Researcher: The target is a bacterial DUF2237 domain-containing protein.

Target sequence: MDPRQERPERPERPERNVLGGELQPCGTDPMTGFHRDGSCRCGPEDIGLHAVCAVMTREFLDHQRAVGNDLETPRPEFGFPGLVPGDRWCVVALRWLQAHQAGAAAPVVLSCTSERALEFIPLEMLQQHRVDVPEDASSLEE

Starting binder sequence: SLSKEDIKKLVIEFGDKGSEDYLEEQIKKYFEENGIDPSEREEFIEKMRELFKEVVEEFKSEG

Computed backbone of the complex, before any changes:
């Protein structure tokens, strides 16, 4: 990157989060995202639609393993590190929805969740599990 | 060429854990092996996305 350049490389359509703002980075340790750049931005070839910035829980990880999505075993060929509770990861939208329908949804960081998630998941559903704004005293949502 | 079952397995792995670089390499390889024009990439991605959705929904319903 040339440090002289102040404007974005391409001033085209920056991806938005589900709140209508600029999509924020989800996490870099582990390095997540379809592009492995920490962002849940979705490229045209992202067939899974890795749009939902979620915080891993034991319940979500167990559920996903039970339905054929083992997120705990490292897969170096995919650059997939294996996840533990507490990790942030750009989760496949349909996989998050699948978990929600089974009562195992992971908490979501809405400012880091791509608006593309709304293609499959109503905003209200994501809002029920958000952790990126202060909520009432419900500690079970954490 | 790959069997239908091999394609479904790849679609799940791509959909769940595939990175941009990995998918680019695998799709390019598939197109070359089957003589597919690169201009068909968008349609192919849409078909893979649909198949991914079907397979994920099968696990959810168990039926």
């Amino acid at each position: 990157m040339d440090p002289r350049q102040e404007r974005p490389e391409r001033p085209e359509r920056p991806e938005r989060n589900v709140l209508g703002g600029e999509l924020q980075p989800c996490g870099t340790d582990p390095m997540t995202g379809f592009h492995r750049d920490g962002s849940c931005r979705c490229g045209p070839e992202d067939i899974g639609l890795h749009a939902v910035c979620a915080v891993m829980t034991r319940e979500f990880l167990d559920h996903q393993r039970a339905v054929g999505n083992d997120l705990e075993t490292p897969r170096p060929e995919f650059g997939f590190p294996g996840l533990v509770p507490g990790d942030r990861w750009c989760v496949v939208a349909l996989r998050w929805l699948q978990a929600h329908q089974a009562g195992a949804a992971a908490p979501v960081v809405l400012s880091c969740t791509s608006e593309r998630a709304l293609e499959f998941i109503p905003l209200e559903m994501l809002q029920q599990h958000r952790v990126d704004v202060p909520e009432d005293a419900s500690s079970l949502e954490e | 060429s790959l069997s239908k079952e091999d394609i479904k397995k790849l679609v799940i792995e791509f959909g769940d854990k595939g990175s941009e670089d990995y998918l680019e390499e695998q799709i390019k390889k598939y197109f070359e092996e089957n003589g597919i024009d690169p201009s068909e990439r968008e349609e192919f991605i849409e078909k893979m996305r649909e198949l991914f959705k079907e397979v994920v929904e099968e696990f959810k319903s168990e039926g």

Modeller: Every structure and effect discussed here is a prediction, and none rests on a binding measurement.

Researcher: How does Ser19 to Leu, in the binder's loop after helix 1, change binding?

Modeller: It is predicted to erode binding badly. Ser19 rests against the target's Arg36, while the mutant has no reliable placement on the target. Leucine may be too bulky here. The starting design remains the template for further mutations.

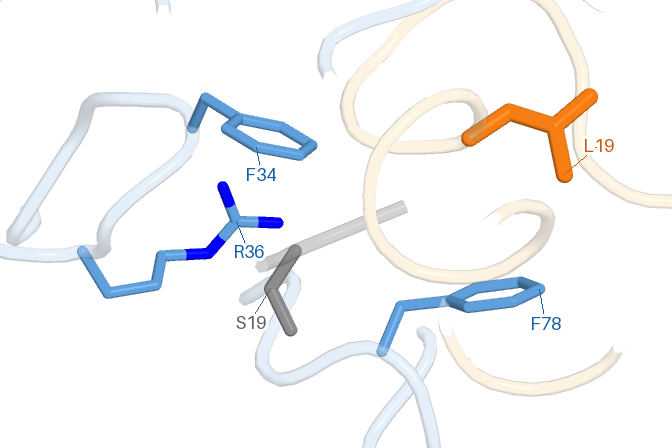
Ser19 to Leu overlaid on the template's pose near target Phe34, Arg36 and Phe78, with the old side chain gray, the new one orange and target residues blue. Dashes in these pictures mark polar contacts in a single prediction; the text counts only contacts that most of the models share.

Researcher: Is complex formation favoured or disfavoured by Ser19 to Gly together with Arg41 to Tyr, in helix 3?

Modeller: Strongly favoured in the prediction, so this becomes the template. Gly19 only grazes the target's Phe34 and Arg36. Tyr41 still lies against target Glu45, with a hydrogen bond replacing the salt bridge. The binder also shifts: its Val11, Ile12 and Phe14 now meet target Ile47, Arg95 and Phe78 respectively, while its Glu13 leaves Arg75 and Phe78, and its Asp16 loses a backbone hydrogen bond to His50. Neither mutation can be credited alone.

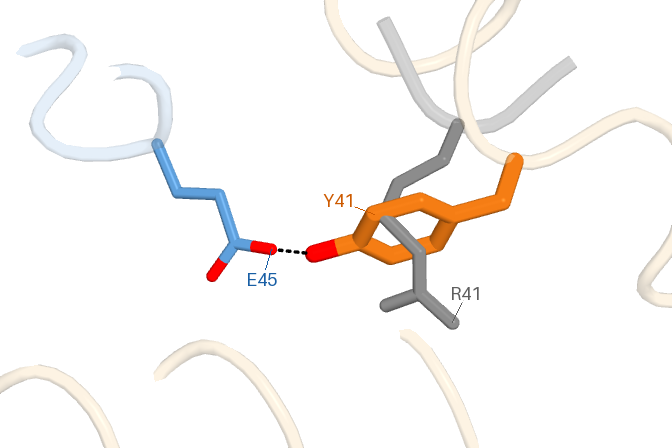
Arg41 to Tyr beside target Glu45.

Researcher: What would you anticipate from Phe52 to Tyr, in helix 3?

Modeller: A large decline in predicted binding. Both rings sit against the target's Ile47, Gly48, Leu94 and Phe120, so the contacts don't explain it. Burying a hydroxyl in this greasy patch may be costly.

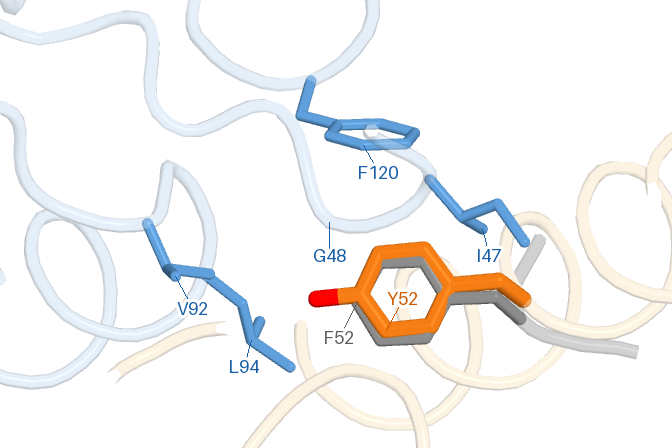
Phe52 to Tyr among target Ile47, Gly48, Val92, Leu94 and Phe120.

Researcher: What does Gly15 to Met, at the start of the binder's loop, do?

Modeller: It severely impairs modelled binding. Gly15 makes a backbone hydrogen bond to the target's His50, whereas the mutant finds no dependable pose. Such a close backbone approach may leave little room for a side chain.

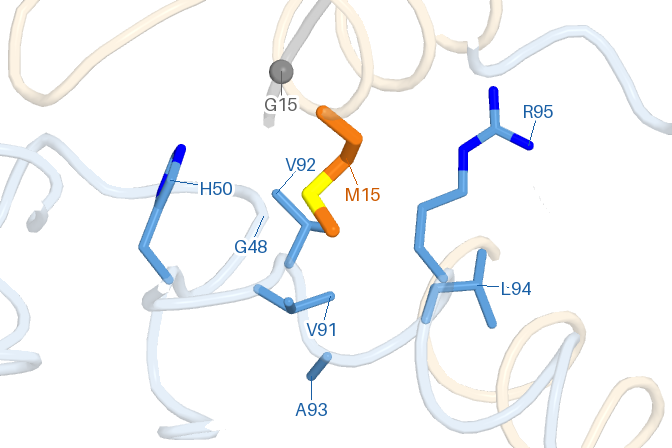
Gly15 to Met overlaid on the template's pose near target Gly48, His50, Val92 and Arg95.

Researcher: How does changing the next loop residue, Asp16 to Leu, affect binding?

Modeller: It is expected to weaken binding greatly. Asp16 hydrogen bonds to the target's Asn69 and the backbone of Val92, makes a backbone hydrogen bond with Trp89, and nestles against Leu71, Val91 and Val92. Leucine is similar in shape but its side chain cannot hydrogen bond, which may be why no convincing complex emerges.

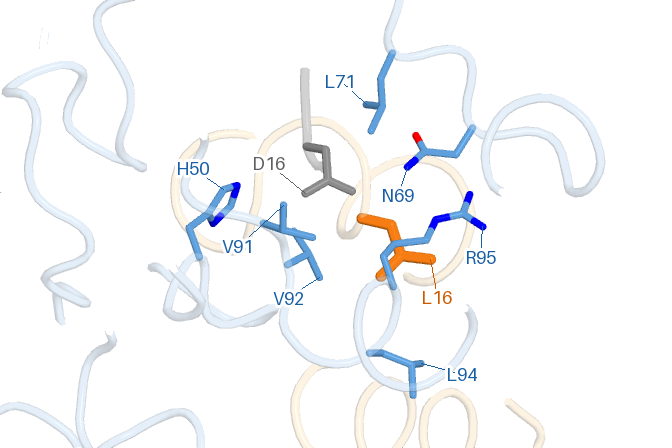
Asp16 to Leu overlaid on the template's pose near target Asn69, Leu71, Val91 and Val92.

Researcher: Does Glu20 to Lys, in helix 2, favour or disfavour the complex?

Modeller: Neither; the prediction is about the same, and the template keeps Glu20. Lysine turns a like-charge approach to the target's Glu45 into a salt bridge, but touches His35 without the former hydrogen bond. These changes may cancel. Both residues lie against target Phe34 and share a backbone-to-backbone hydrogen bond with it.

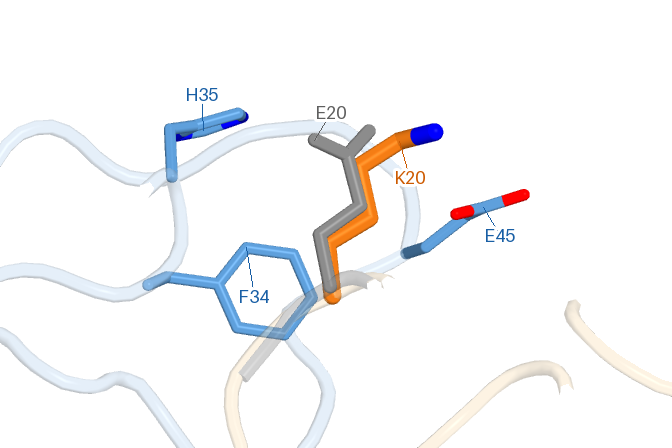
Glu20 to Lys with target Phe34, His35 and Glu45.

Researcher: What would you expect from Asp16 to Gly?

Modeller: A steep fall in predicted binding, with no trustworthy pose. Glycine gives up both the side-chain hydrogen bonds and the packing against target Leu71, Val91 and Val92. Alongside leucine, this suggests that the site needs aspartate's polar group.

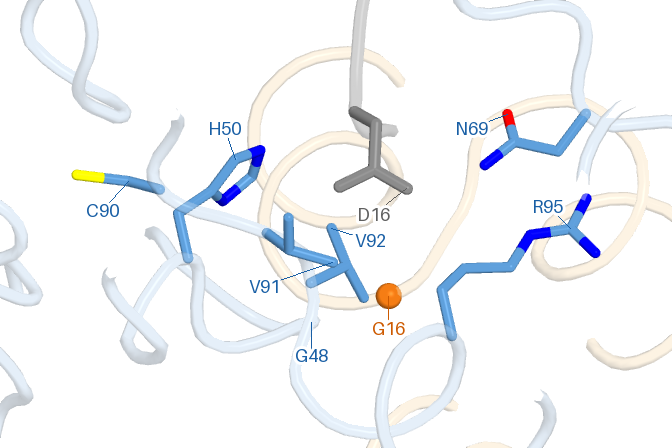
Asp16 to Gly overlaid on the template's pose near target Asn69, Val91 and Val92.

Researcher: Explain what Gly15 to Met and Phe52 to Tyr do together.

Modeller: They greatly impair computed binding. Met15 keeps the bond to target His50 and reaches Ile47. Tyr52 keeps its neighbours and hydrogen bonds to the backbone of Gly48 and Leu94, while the binder's Asp16 gains a salt bridge to Arg95 and packing on Asn69. But the binder's Val11, Ile12 and Phe14 lose their contacts, so the additions seem to come at the expense of helix 1's fit.

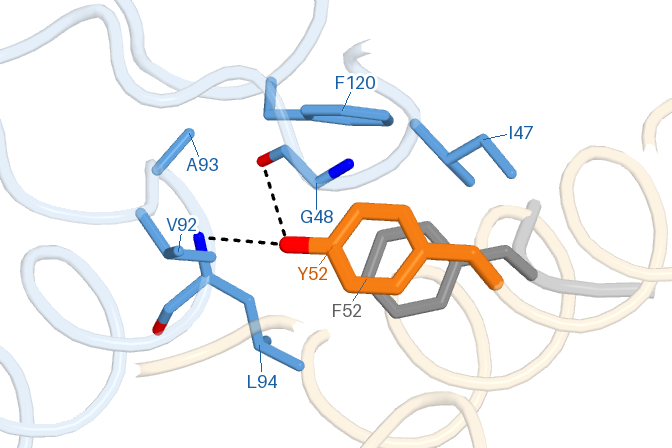
Phe52 to Tyr among target Ile47, Gly48, Leu94 and Phe120.

Researcher: How does Phe14 to Val, in helix 1, with Gly18 to Tyr, in the loop, change binding?

Modeller: The pair is predicted to erode it sharply, leaving the pose uncertain. In the template, Phe14 leans on the target's Phe78, and Gly18 just brushes Arg36, His50 and Phe78. Losing one ring or crowding in the other could be responsible.

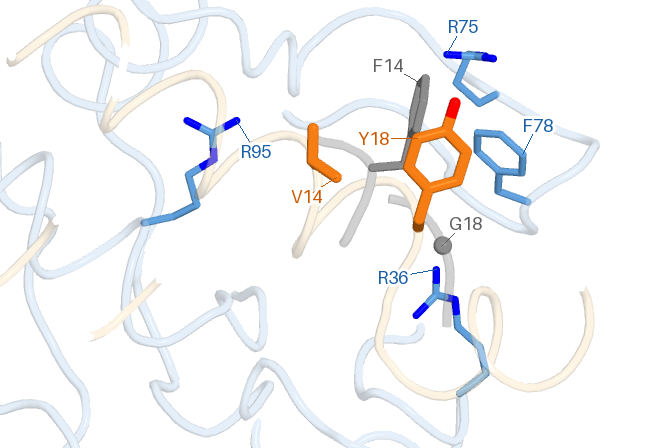
Gly18 to Tyr and Phe14 to Val overlaid on the template's pose near target Arg36, Arg75, Phe78 and Arg95.

Researcher: Is the complex favoured or disfavoured by Lys17 to Pro, in the same loop?

Modeller: Favoured, the prediction says, and Pro17 joins the template. Lysine's hydrogen bond to target Asn69 goes, but the backbone bond to Arg36 stays, and proline touches Leu71 as well as Phe78 and Phe80. Its compact ring probably suits that hydrophobic cluster and may stiffen the loop.

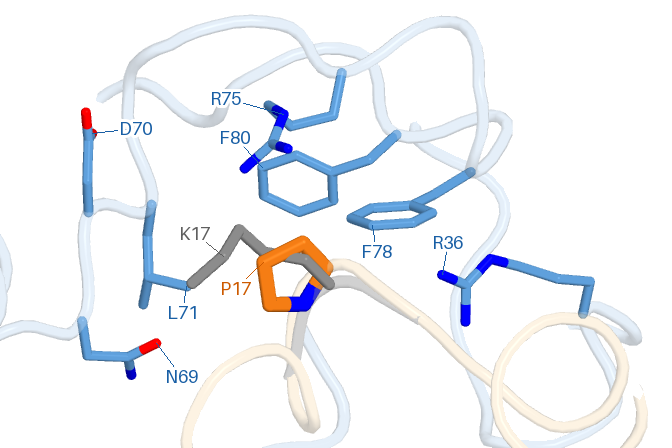
Lys17 to Pro with target Arg36, Asn69, Leu71, Phe78 and Phe80.

Researcher: What would you anticipate from Gly15 to Met on this template?

Modeller: A large drop in predicted binding. Methionine touches the target's Gly48 and Val92, but the backbone bond to His50 disappears. The binder's Val11, Phe14 and Asp16 also lose their packing on Ile47, Phe78 and Leu71, as though the side chain were wedging the surfaces apart.

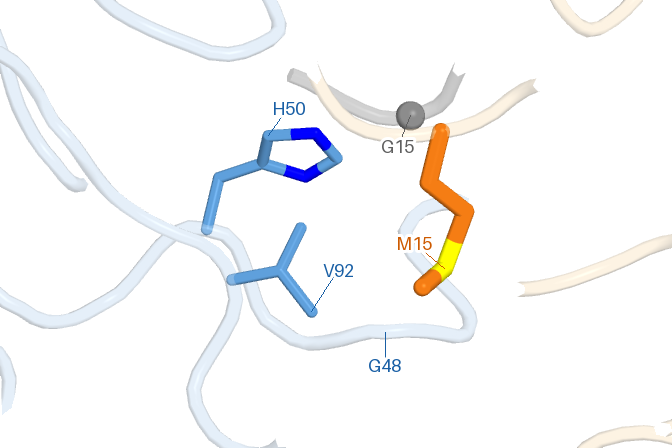
Gly15 to Met with target Gly48, His50 and Val92.

Researcher: What do Gly15 to Pro and Phe52 to Asp do together?

Modeller: They drastically impair modelled binding, and no credible pose remains. Proline restricts the backbone and lacks an amide hydrogen, which could disrupt the bond to target His50. Aspartate replaces the ring beside target Ile47, Leu94 and Phe120 with a charge. Either could be to blame.

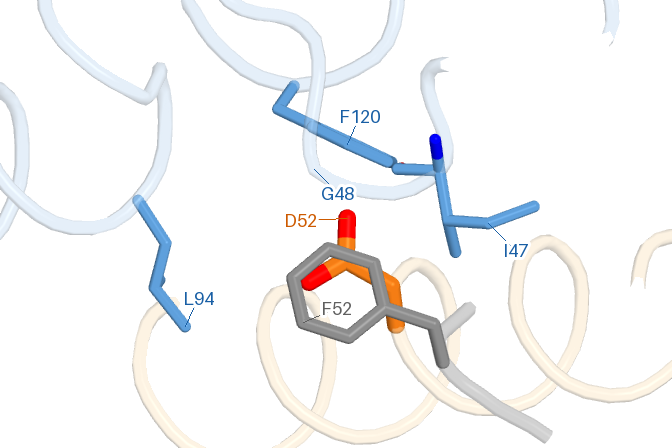
Phe52 to Asp overlaid on the template's pose near target Ile47, Gly48, Leu94 and Phe120.

Researcher: How does Met48 to Ala, in helix 3, change binding?

Modeller: It is predicted to boost binding, and the template takes Ala48. Alanine still touches the target's Ile47, while the binder's Arg49 gains contact with Ile47 and its Lys53 with Phe120. The smaller side chain may let the helix settle closer.

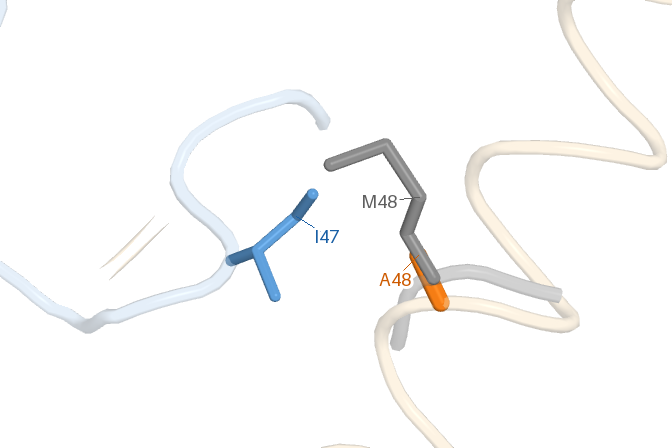
Met48 to Ala beside target Ile47.

Researcher: Do Leu23 to Thr, in helix 2, and Lys53 to Arg, in helix 3, together favour or disfavour the complex?

Modeller: They heavily disfavour it in the prediction, which settles on no firm pose. Leu23 covers the target's Phe34, and Lys53 lies against Phe120. Threonine is shorter and more polar, and arginine has a bulkier tip, but their effects cannot be separated.

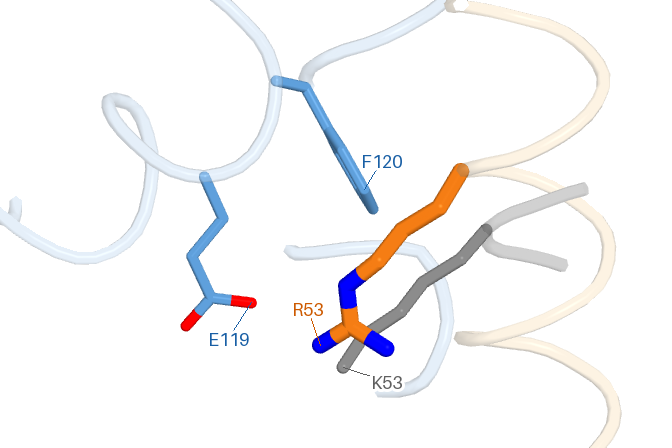
Lys53 to Arg overlaid on the template's pose near target Glu119 and Phe120.

Researcher: What would you expect from Gly18 to Tyr alone?

Modeller: A major decline in computed binding. Where glycine hardly meets the target, tyrosine lies against Arg75 and Phe78 and hydrogen bonds to Arg75. However, the binder's Asp16 comes away from Leu71 and its Pro17 from Phe78. The ring seems to displace more valuable loop contacts.

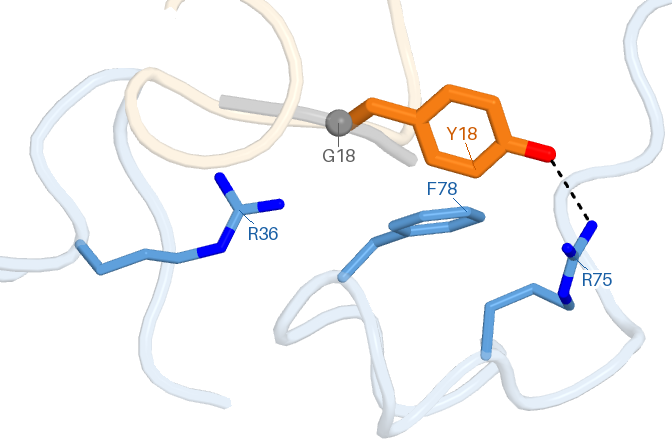
Gly18 to Tyr with target Arg36, Arg75 and Phe78.

Researcher: What does Phe52 to Tyr do now that Ala48 is present?

Modeller: It still greatly impairs predicted binding. Phenylalanine's packing on target Ile47, Gly48, Leu94 and Phe120 gives way to an unresolved pose, so trimming the binder nearby apparently does not accommodate the hydroxyl.

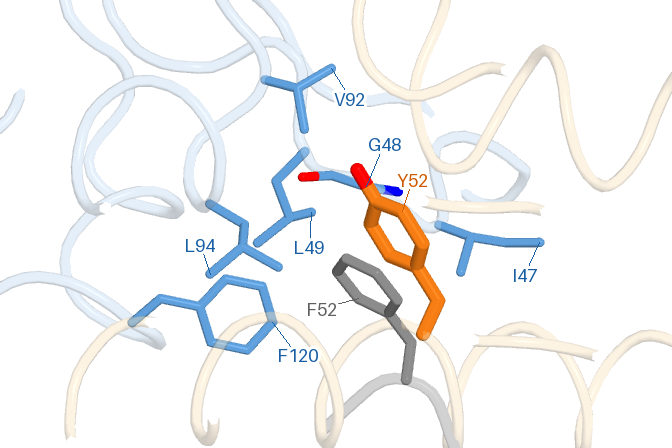
Phe52 to Tyr overlaid on the template's pose near target Ile47, Gly48, Leu94 and Phe120.

Researcher: And how does Gly15 to Met change binding with Ala48 present?

Modeller: Again it is expected to erode binding severely. The template holds its backbone bond to target His50, but the mutant cannot be placed with confidence. The loop still seems to need glycine's smallness or flexibility.

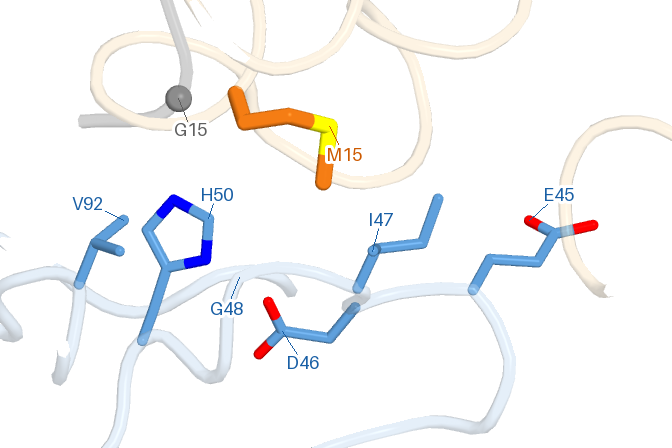
Gly15 to Met near target Ile47, Gly48, His50 and Val92.

Researcher: Is the complex favoured or disfavoured by Glu24 to Ile, in helix 2?

Modeller: Strongly disfavoured in the model, with no reliable pose. Glu24 sits near the target's Glu45, so removing its charge ought to ease repulsion, and the contacts don't account for the result. Perhaps the branched isoleucine suits this part of the helix poorly.

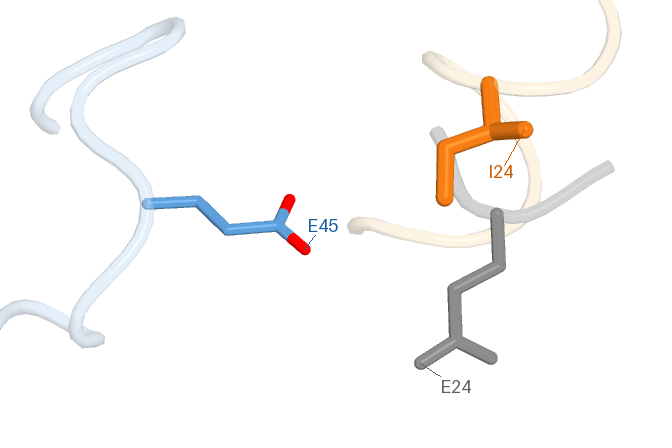
Glu24 to Ile near target Glu45.

Researcher: What would you anticipate from Leu23 to Thr with Phe52 to Tyr?

Modeller: A large loss of predicted binding, without a convincing complex. The pair alters the hydrophobic contacts at target Phe34 and around Ile47, Leu94 and Phe120. Tyr52 is damaging alone, so threonine's share is unknown.

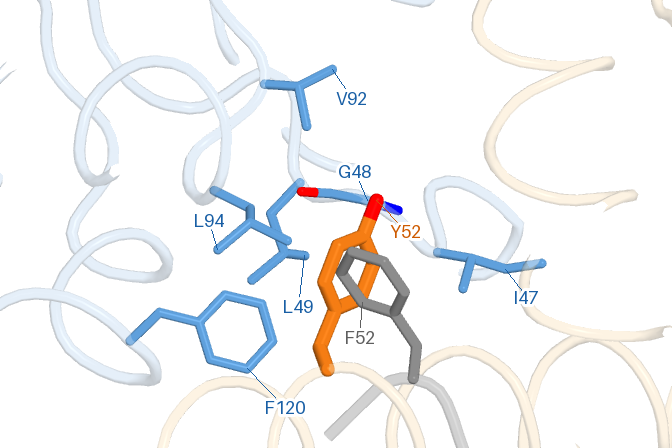
Phe52 to Tyr overlaid on the template's pose near target Ile47, Gly48, Leu94 and Phe120.

Researcher: Which design comes out best overall?

Modeller: The one carrying Lys17 to Pro, Ser19 to Gly, Arg41 to Tyr and Met48 to Ala. Its modelled interface is confident, and it is predicted to bind far better than the starting design.

Final binder sequence: SLSKEDIKKLVIEFGDPGGEDYLEEQIKKYFEENGIDPSEYEEFIEKARELFKEVVEEFKSEG

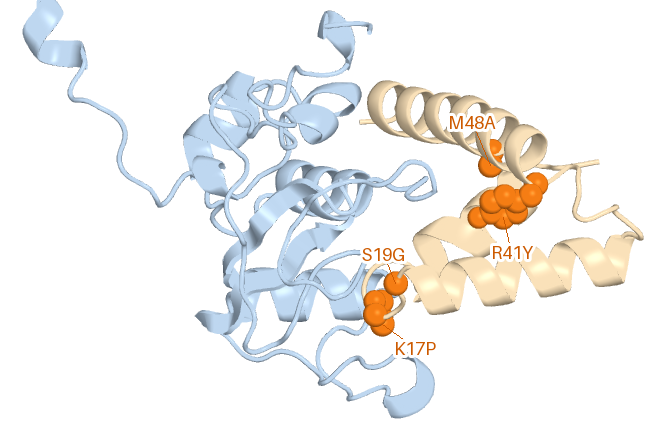
The whole final complex, with the target pale blue, the binder pale orange and side chains that differ from the start as orange spheres.

Researcher: What does this target want from a binder?

Modeller: The predictions favour a compact, closely fitting loop. Gly15 brings its backbone to the target's His50, Asp16 supplies hydrogen bonds at Asn69 and Val92, and Pro17 fits against Leu71, Phe78 and Phe80. Positions 18 and 19 do best small.

They also favour hydrophobic packing from helix 3: Phe52 against the target's Ile47, Gly48, Leu94 and Phe120, and a small Ala48 beside Ile47. The binder's Val56, Phe59 and Lys60 extend that surface, though they are untested. Its Phe14 on target Phe78, Leu23 on Phe34 and Tyr41 on Glu45 contribute contacts, but are only ever changed in pairs. Position 20 accepts either charge.

The predictions argue against bulk at binder positions 15, 18 and 19, losing Asp16, a hydroxyl on Phe52, and isoleucine at 24. An added contact seems to be a poor trade whenever it unseats the loop or helix 1.